# Nanobody variants against a mycobacterial STAS domain

The nanobody covered a largely helical surface of a STAS domain-containing protein from Mycobacterium. Aliphatic and aromatic side chains lay there among polar and charged ones, with a few loop residues completing the site.

Target sequence: MLVVTADGELDAANALSLGKHVEGELESVSRLIVDLRGLEFFGIQGFSILHRINVMCSRHSVNWVVLAGTEVDRVLRVCDPDGGLPVANSMEAAVATVTRPPRSHLRLVTSR

Starting nanobody (VHH, 112 residues): EVQLVESGGGLVQAGGSLRLSCVASGITNGDLGLAWYRQPPGNERDWVATIHRSLTEYADSVKGRFTVSRDNAKNTLYLQMNSLEPEDTATYYCWDLFDFIWGQGTLVTVSS

This is the structural model for those sequences.
């Protein structure tokens, strides 16, 4: 199981880098949690990357979920009203969604 | 396969206006999420603006001067550029948020 955490801002400048990092890992994992609860900013380019991750996970048969915070929830209400992306509101729910075993963590630190 | 064709570039004096178009064909989902990027001579490609559903986002350098819009009936994205400055000189690219496809670019030159 892979956990990717992003804090700060996820914008056009760094969203593609997150997508490329995740894509590089998907051949070696079957479960992915993208923890975005620490984001202070999340925009349409961040949503575009989550949509891309959803396609890549489907293609590689990876069970995945996004852990959404306030910023991500705001954007998803407009951009994903039908709930096409898998979303969880707590780490416990996220783990249940993608099933166990023990997690490993990759952290993408974004700057302002 | 999605294809993007930009047009409307040219030479314009500083303070002038120009409207770019990006025609999308081969769209496979019902939503058209598109962005404008630009590449100044000798530099990296920089994000300019994004539109998806009811959300629009702009780079700080163009806020108040550029407006992104779209005509869903024509699958066309527009970039209205006002108060152009020599620093806006670049090749402008259209980008598909969901298929990660680039157009060929259209050159905008702003003379001082």
């Amino acid at each position: 199981m892979l956990v990717v955490t992003a804090d700060g801002e996820l914008d056009a400048a760094n969203a593609l880098s997150l997508g490329k990092h995740v894509e590089g890992e998907l051949e070696s994992v079957s479960r992915l949690i993208v923890d975005l609860r620490g984001l202070e900013f999340f925009g349409i380019q961040g949503f575009s990357i989550l949509h891309r991750i959803n396609v890549m996970c489907s293609r590689h048969s990876v069970n995945w979920v996004v852990l959404a915070g306030t910023e991500v929830d705001r954007v998803l209400r407009v951009c994903d009203p039908d709930g096409g992306l898998p979303v969880a509101n707590s780490m416990e729910a996220a783990v249940a969604t993608v099933t166990r075993p023990p997690r490993s963590h990759l952290r993408l630190v974004t700057s302002r | 396969e999605v294809q993007l064709v930009e047009s409307g570039g040219g030479l314009v004096q500083a303070g002038g206006s120009l409207r770019l178009s990006c025609v999308a064909s081969g769209i496979t989902n019902g939503d058209l999420g598109l962005a404008w990027y630009r590449q100044p001579p000798g530099n990296e490609r920089d994000w300019v603006a994004t539109i998806h559903r009811s959300l629009t986002e702009y780079a700080d350098s163009v806020k108040g001067r550029f407006t992104v819009s779209r005509d869903n009936a024509k699958n066309t994205l527009y970039l209205q550029m006002n108060s152009l400055e020599p620093e806006d000189t670049a090749t402008y690219y259209c980008w598909d948020l969901f298929d990660f496809i680039w157009g060929q670019g259209t050159l905008v030159t702003v003379s001082s």

Every structure and every change in binding described here came from computation, not from experiment. Residues are numbered sequentially along each chain, not by an antibody scheme.

In the starting model, the binder's CDR2 lay over target residues G43, I44, Q45, F47, V78, C79 and P81, while CDR3 met target L16, F47, S48, I49, H51 and R52. From the framework, Y37 hydrogen-bonded to target Q45, and W47 rested against target A12. Each variant was made from the best design up to that point, called the parent, and compared with it.

## 1. R53K/L55I

Both mutations fell in CDR2. Binder R53 had lain against target V78, C79 and P81 and hydrogen-bonded to the backbone of C79, while binder L55 had touched target I44 and V78.

The variant was inferior by the score and was dropped. It could not be placed reliably on the target, so its contacts were unknown. Lysine keeps arginine's charge but lacks its flat guanidinium group, and isoleucine branches closer to the backbone than leucine. Either difference could have disturbed the fit.

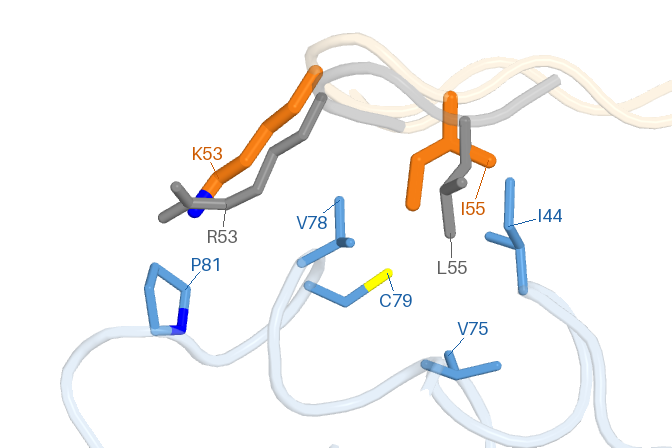
R53K/L55I with target I44, V75, V78, C79 and P81; old side chains are gray, new ones orange and target residues blue. Dashes in these pictures mark polar contacts in a single prediction; the text counts only contacts that most of the models share.

## 2. L97P

Binder L97, in CDR3, had rested against target S48 and formed a hydrogen bond to it through the main chain.

By the score, proline was inferior, and the parent stayed. No dependable binding pose emerged. Proline restricts backbone rotation and has no amide hydrogen to donate, so it may have changed the shape in which CDR3 met the target.

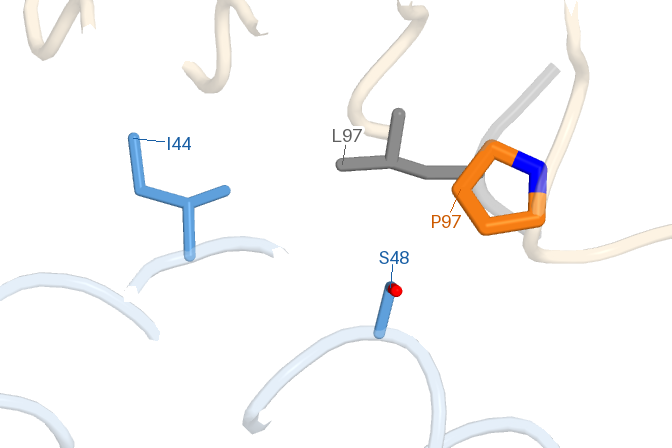
L97P shown with target I44 and S48.

## 3. L55F

This variant put an aromatic ring at binder position 55 of CDR2, where leucine had contacted the aliphatic target residues I44 and V78.

It came out inferior by the score and was set aside, with its position on the target uncertain. Phenylalanine is hydrophobic like leucine, but larger and flatter. The result suggested that shape mattered here as well as hydrophobicity.

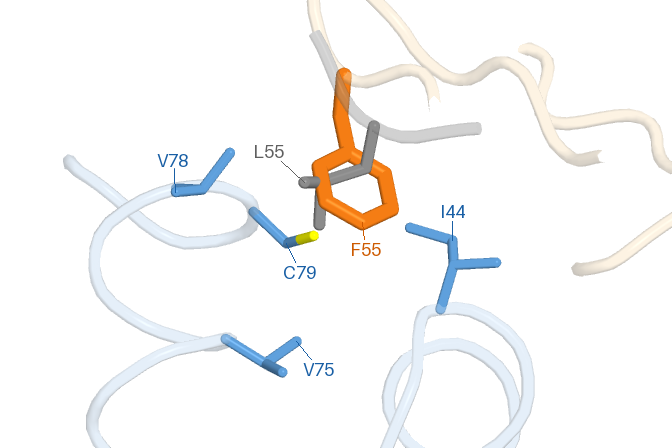
L55F with target I44, V75, V78 and C79.

## 4. L55Y

Tyrosine replaced the same CDR2 leucine, bringing a ring and a hydroxyl to the position that had touched target I44 and V78.

The parent was retained, since the variant was inferior by the score. Again there was no trustworthy pose. Because phenylalanine had also fared poorly, the bulk of the ring was a likelier cause than the hydroxyl alone.

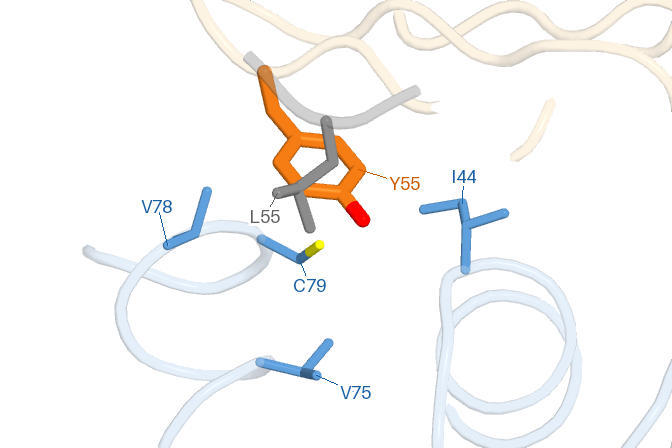
L55Y with target I44, V75, V78 and C79.

## 5. F100W

Binder F100, in CDR3, had sat against target L16, I49 and R52.

Tryptophan proved superior by the score, and this variant became the parent. W100 kept those neighbours and added a hydrogen bond to target S48. Its indole offers a broader face to aliphatic groups and to arginine, along with an NH donor that phenylalanine lacks. The extra surface, the new bond or both probably accounted for the predicted gain.

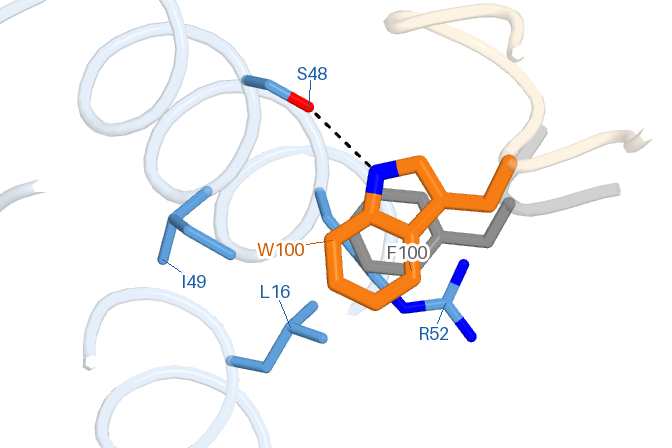
F100W among target L16, S48, I49 and R52.

## 6. T50N

Binder T50, in CDR2, had touched target I44 and hydrogen-bonded to target Q45.

The score rated the variant inferior, so it was not kept. N50 preserved both interactions, and binder L97 gained a contact with target I44. Asparagine's amide is a reasonable partner for a glutamine, and the contacts did not explain the decline.

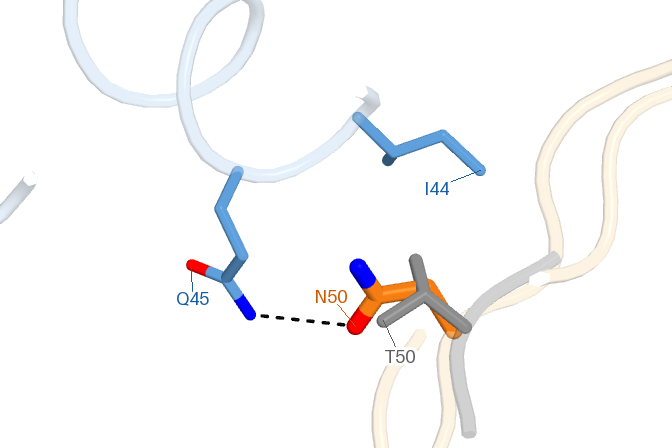
T50N beside target I44 and Q45.

## 7. S54Y

A large aromatic residue replaced binder S54, a CDR2 serine that had only grazed target V78.

This variant was inferior by the score, leaving the F100W design as the parent. Y54 settled against target V78, while binder R53 lost its own contact with that valine. The ring thus seemed to exchange one contact for another, although it was unclear whether that caused the decline.

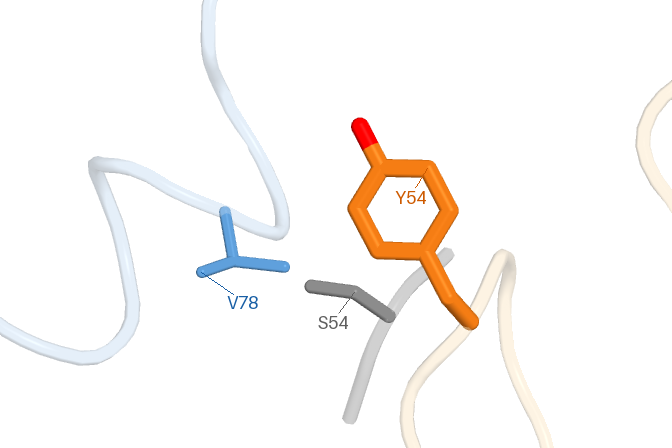
S54Y next to target V78.

## 8. G33A/T50N

Binder G33, in CDR1, had made no consistent contact with the target. Its mutation was combined with asparagine at binder position 50, where threonine had touched target I44 and hydrogen-bonded to Q45.

By the score the pair was far superior, and it became the new parent. A33 also stayed clear of the target, while N50 kept the hydrogen bond and lay against both target I44 and Q45. Elsewhere, binder H52 gained contact with target I44, binder F98 reached target S48, and binder R53 showed the hydrogen bond to the target C79 backbone seen in the starting model. Binder L97 and W100 lost their hydrogen bonds to target S48, and L97 its close contact there.

T50N alone had been inferior on the same parent, so adding G33A made the difference. Alanine may have stiffened the backbone or filled a small space within the binder, repositioning the loops. G33A was never tried alone, so whether it needed N50 remained unknown.

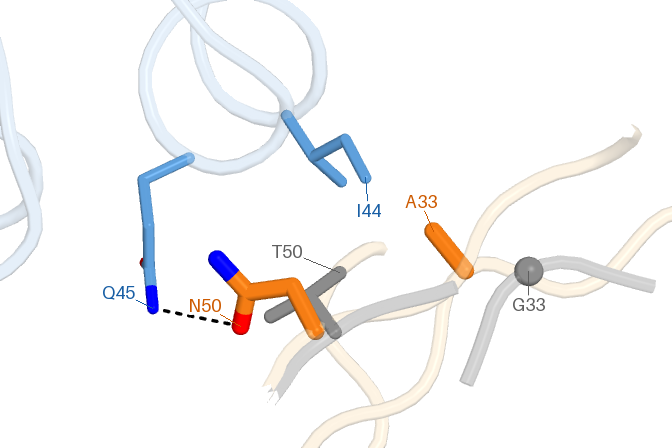
G33A/T50N shown with target I44 and Q45.

## 9. L97G

In the new parent, CDR3 residue L97 only brushed target I44, Q45 and S48. Glycine removed its side chain altogether.

The result was far inferior by the score and was discarded. The model gave no reliable placement. Together with L97P, this suggested that the leucine helped shape CDR3 despite its light contact with the target: glycine loosens a backbone, proline constrains it, and neither supplies leucine's bulk.

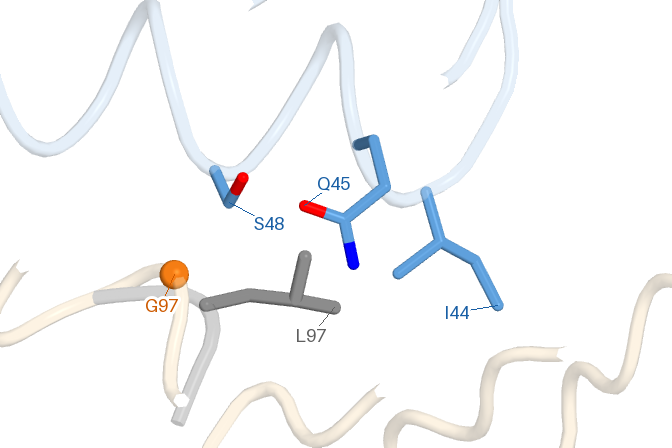
L97G with target I44, Q45 and S48.

## 10. F98S/W100Y

Two aromatic residues of CDR3 changed together. Binder F98 had lain against target F47, S48 and H51, and binder W100, in this parent, against target L16, K20 and R52.

The score put the variant far below the parent, which stayed. Its binding pose was unresolved. Serine removed a ring from beside the target's aromatic residues, and tyrosine offered less surface than tryptophan. Lost packing was a plausible cause, but it could not be assigned to either mutation.

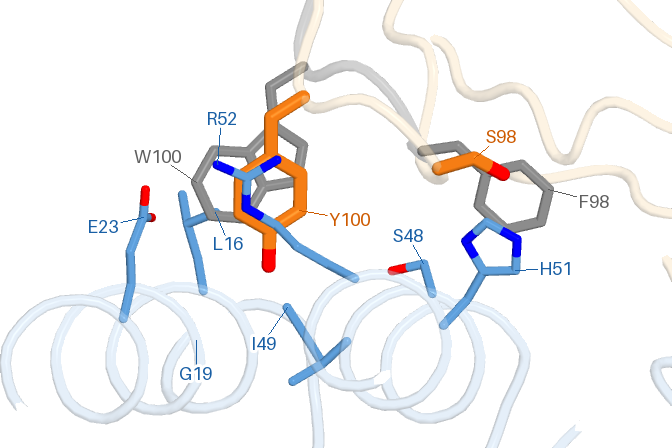
F98S/W100Y with target L16, G19, E23, S48, I49, H51 and R52.

## 11. L55Y/F98Y

Tyrosine went into both CDR2 and CDR3. Binder L55 had been touching target I44, and binder F98 target F47, S48 and H51.

This combination was far inferior by the score and was not carried forward. No credible pose was found. L55Y had already been unfavorable on an earlier parent and might have sufficed to cause the drop, so little could be concluded about a hydroxyl at position 98.

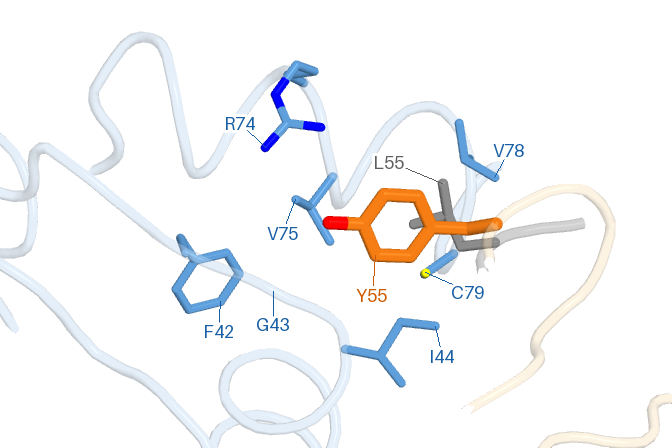
L55Y with nearby target residues, including I44, V75, V78 and C79.

## 12. S54R

A long, positively charged side chain replaced the CDR2 serine at binder position 54, which had made only glancing contact with target V78.

The variant was about level with the parent by the score, and serine was kept. R54 lay against target V78, presumably through its aliphatic stem. As with tyrosine, closer contact with this valine brought no predicted benefit, though the flexible arginine may have been easier to accommodate than a ring.

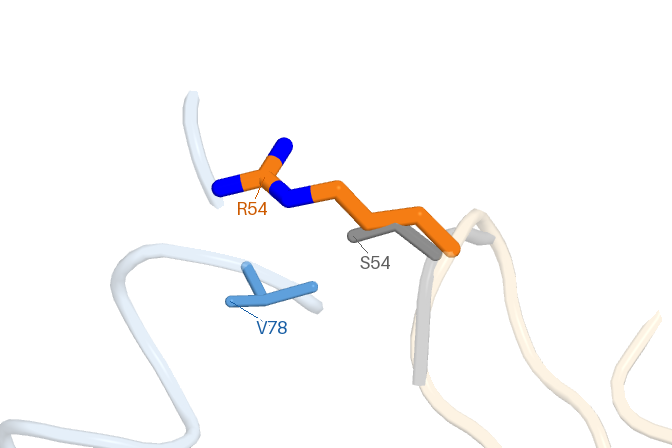
S54R next to target V78.

## 13. N50S/E57V

Both CDR2 residues had been hydrogen-bonding partners. Binder N50 had touched target I44 and Q45 and bonded to Q45. Binder E57 had lain along target G43 and I44 and bonded to the I44 backbone.

The variant was far inferior by the score, so the parent stood. Its placement was too uncertain to assign contacts. Serine may have been too short to reach target Q45, and valine's side chain cannot accept a hydrogen bond. Their separate effects were not tested.

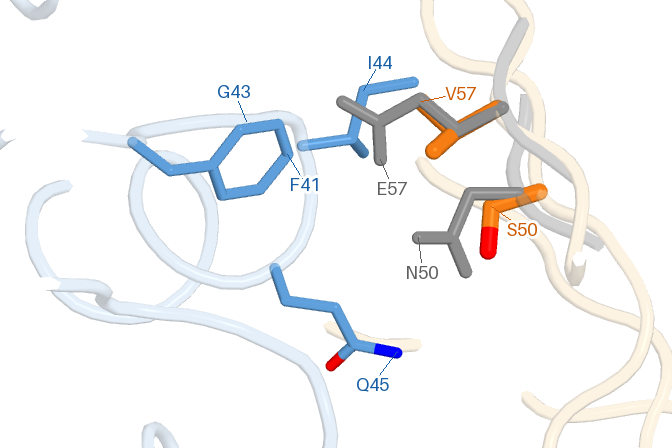
N50S/E57V, laid onto the parent's pose, with target F41, G43, I44 and Q45.

## 14. W95F

Binder W95, at the base of CDR3, had touched target L16 in the starting design but had no persistent target contact in the current parent.

Phenylalanine was superior by the score, and the variant took over as parent. F95 made no regular contact with the target either, but binder W100 gained contacts with target G19, E23 and I49. The effect therefore appeared indirect: the smaller ring may have left W100 room to settle more fully against the helical surface.

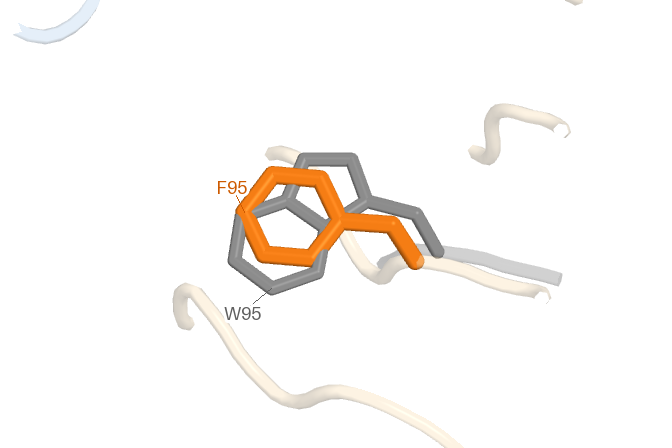
W95F, with no target residue close enough to be drawn.

## 15. S54W/E57R

In CDR2, binder S54 had lightly touched target V78, while binder E57 had contacted target G43 and I44 and hydrogen-bonded to the I44 backbone.

Judged by the score, the variant was far inferior, and it was dropped. It yielded no dependable pose. Arginine reversed the charge at position 57 and replaced a hydrogen-bond acceptor with a donor, a poor match for a backbone NH. However, tyrosine at position 54 had been unfavorable, so the bulky tryptophan could also have been responsible.

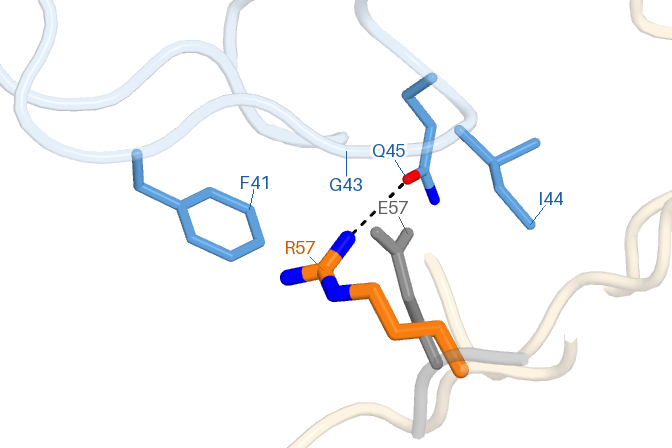
E57R with target F41, G43, I44 and Q45.

## 16. N29D

This mutation added a negative charge at binder position 29 in CDR1, where asparagine had made no sustained contact with the target.

The score left variant and parent roughly tied, and the parent was retained. D29 likewise stayed off the interface, and binder W100 lost its contact with target E23. A residue of similar size away from the target probably had little influence, and that particular W100 contact seemed dispensable.

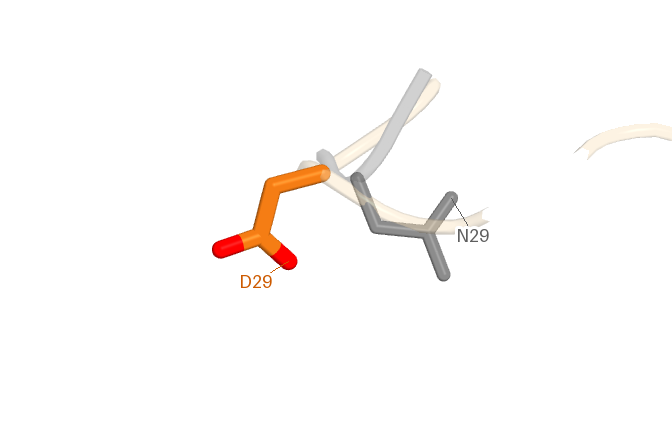
N29D, with no target residue near enough to be shown.

## The resulting design

The best design overall was variant 14, carrying G33A/T50N/W95F/F100W. It was far superior to the starting nanobody by the score, and its interface was predicted with confidence.

Final sequence: EVQLVESGGGLVQAGGSLRLSCVASGITNGDLALAWYRQPPGNERDWVANIHRSLTEYADSVKGRFTVSRDNAKNTLYLQMNSLEPEDTATYYCFDLFDWIWGQGTLVTVSS

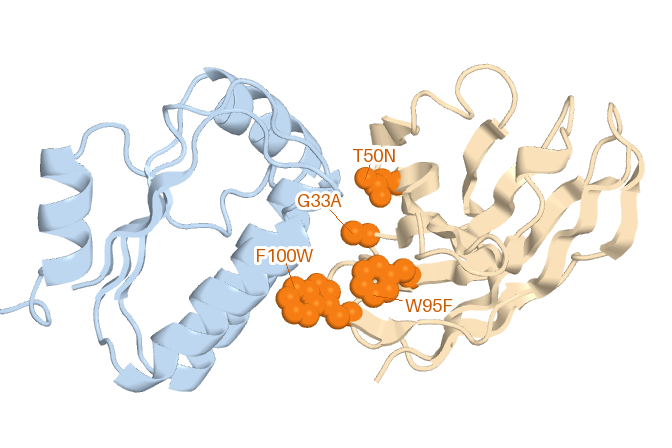
The whole final complex, with the target in pale blue, the binder in pale orange and side chains that differ from the start as orange spheres.

## What the predictions favored on this target

Around target I44 and Q45, the predictions favored polar partners beside compact hydrophobic packing. Binder Y37 and N50 hydrogen-bonded to target Q45, binder E57 bonded to the backbone of target I44, and binder L55 rested on that isoleucine. Binder H52 bridged target I44, F47 and C79, while binder R53 touched target P81 and bonded to the C79 backbone. Binder W47 covered target A12. Y37, W47 and H52 were never varied, and R53 and E57 changed only in pairs, so their individual importance remained an inference.

In CDR3, the predictions favored aromatic faces. Binder F98 met target F47, S48 and H51, with a main-chain hydrogen bond to target R52. Tryptophan was preferred at binder position 100, where it spread over target L16, G19, K20, E23, I49 and R52. Residues with little or no target contact also mattered: alanine at 33 alongside N50, phenylalanine at 95 and leucine at 97 probably positioned those that did touch.

The predictions argued against aromatic rings at binder position 55, tyrosine at 54, and proline or glycine at 97. They also disfavored the paired changes that removed R53, E57 or F98. Extra contact with target V78 from position 54 and a negative charge at position 29 brought no predicted advantage.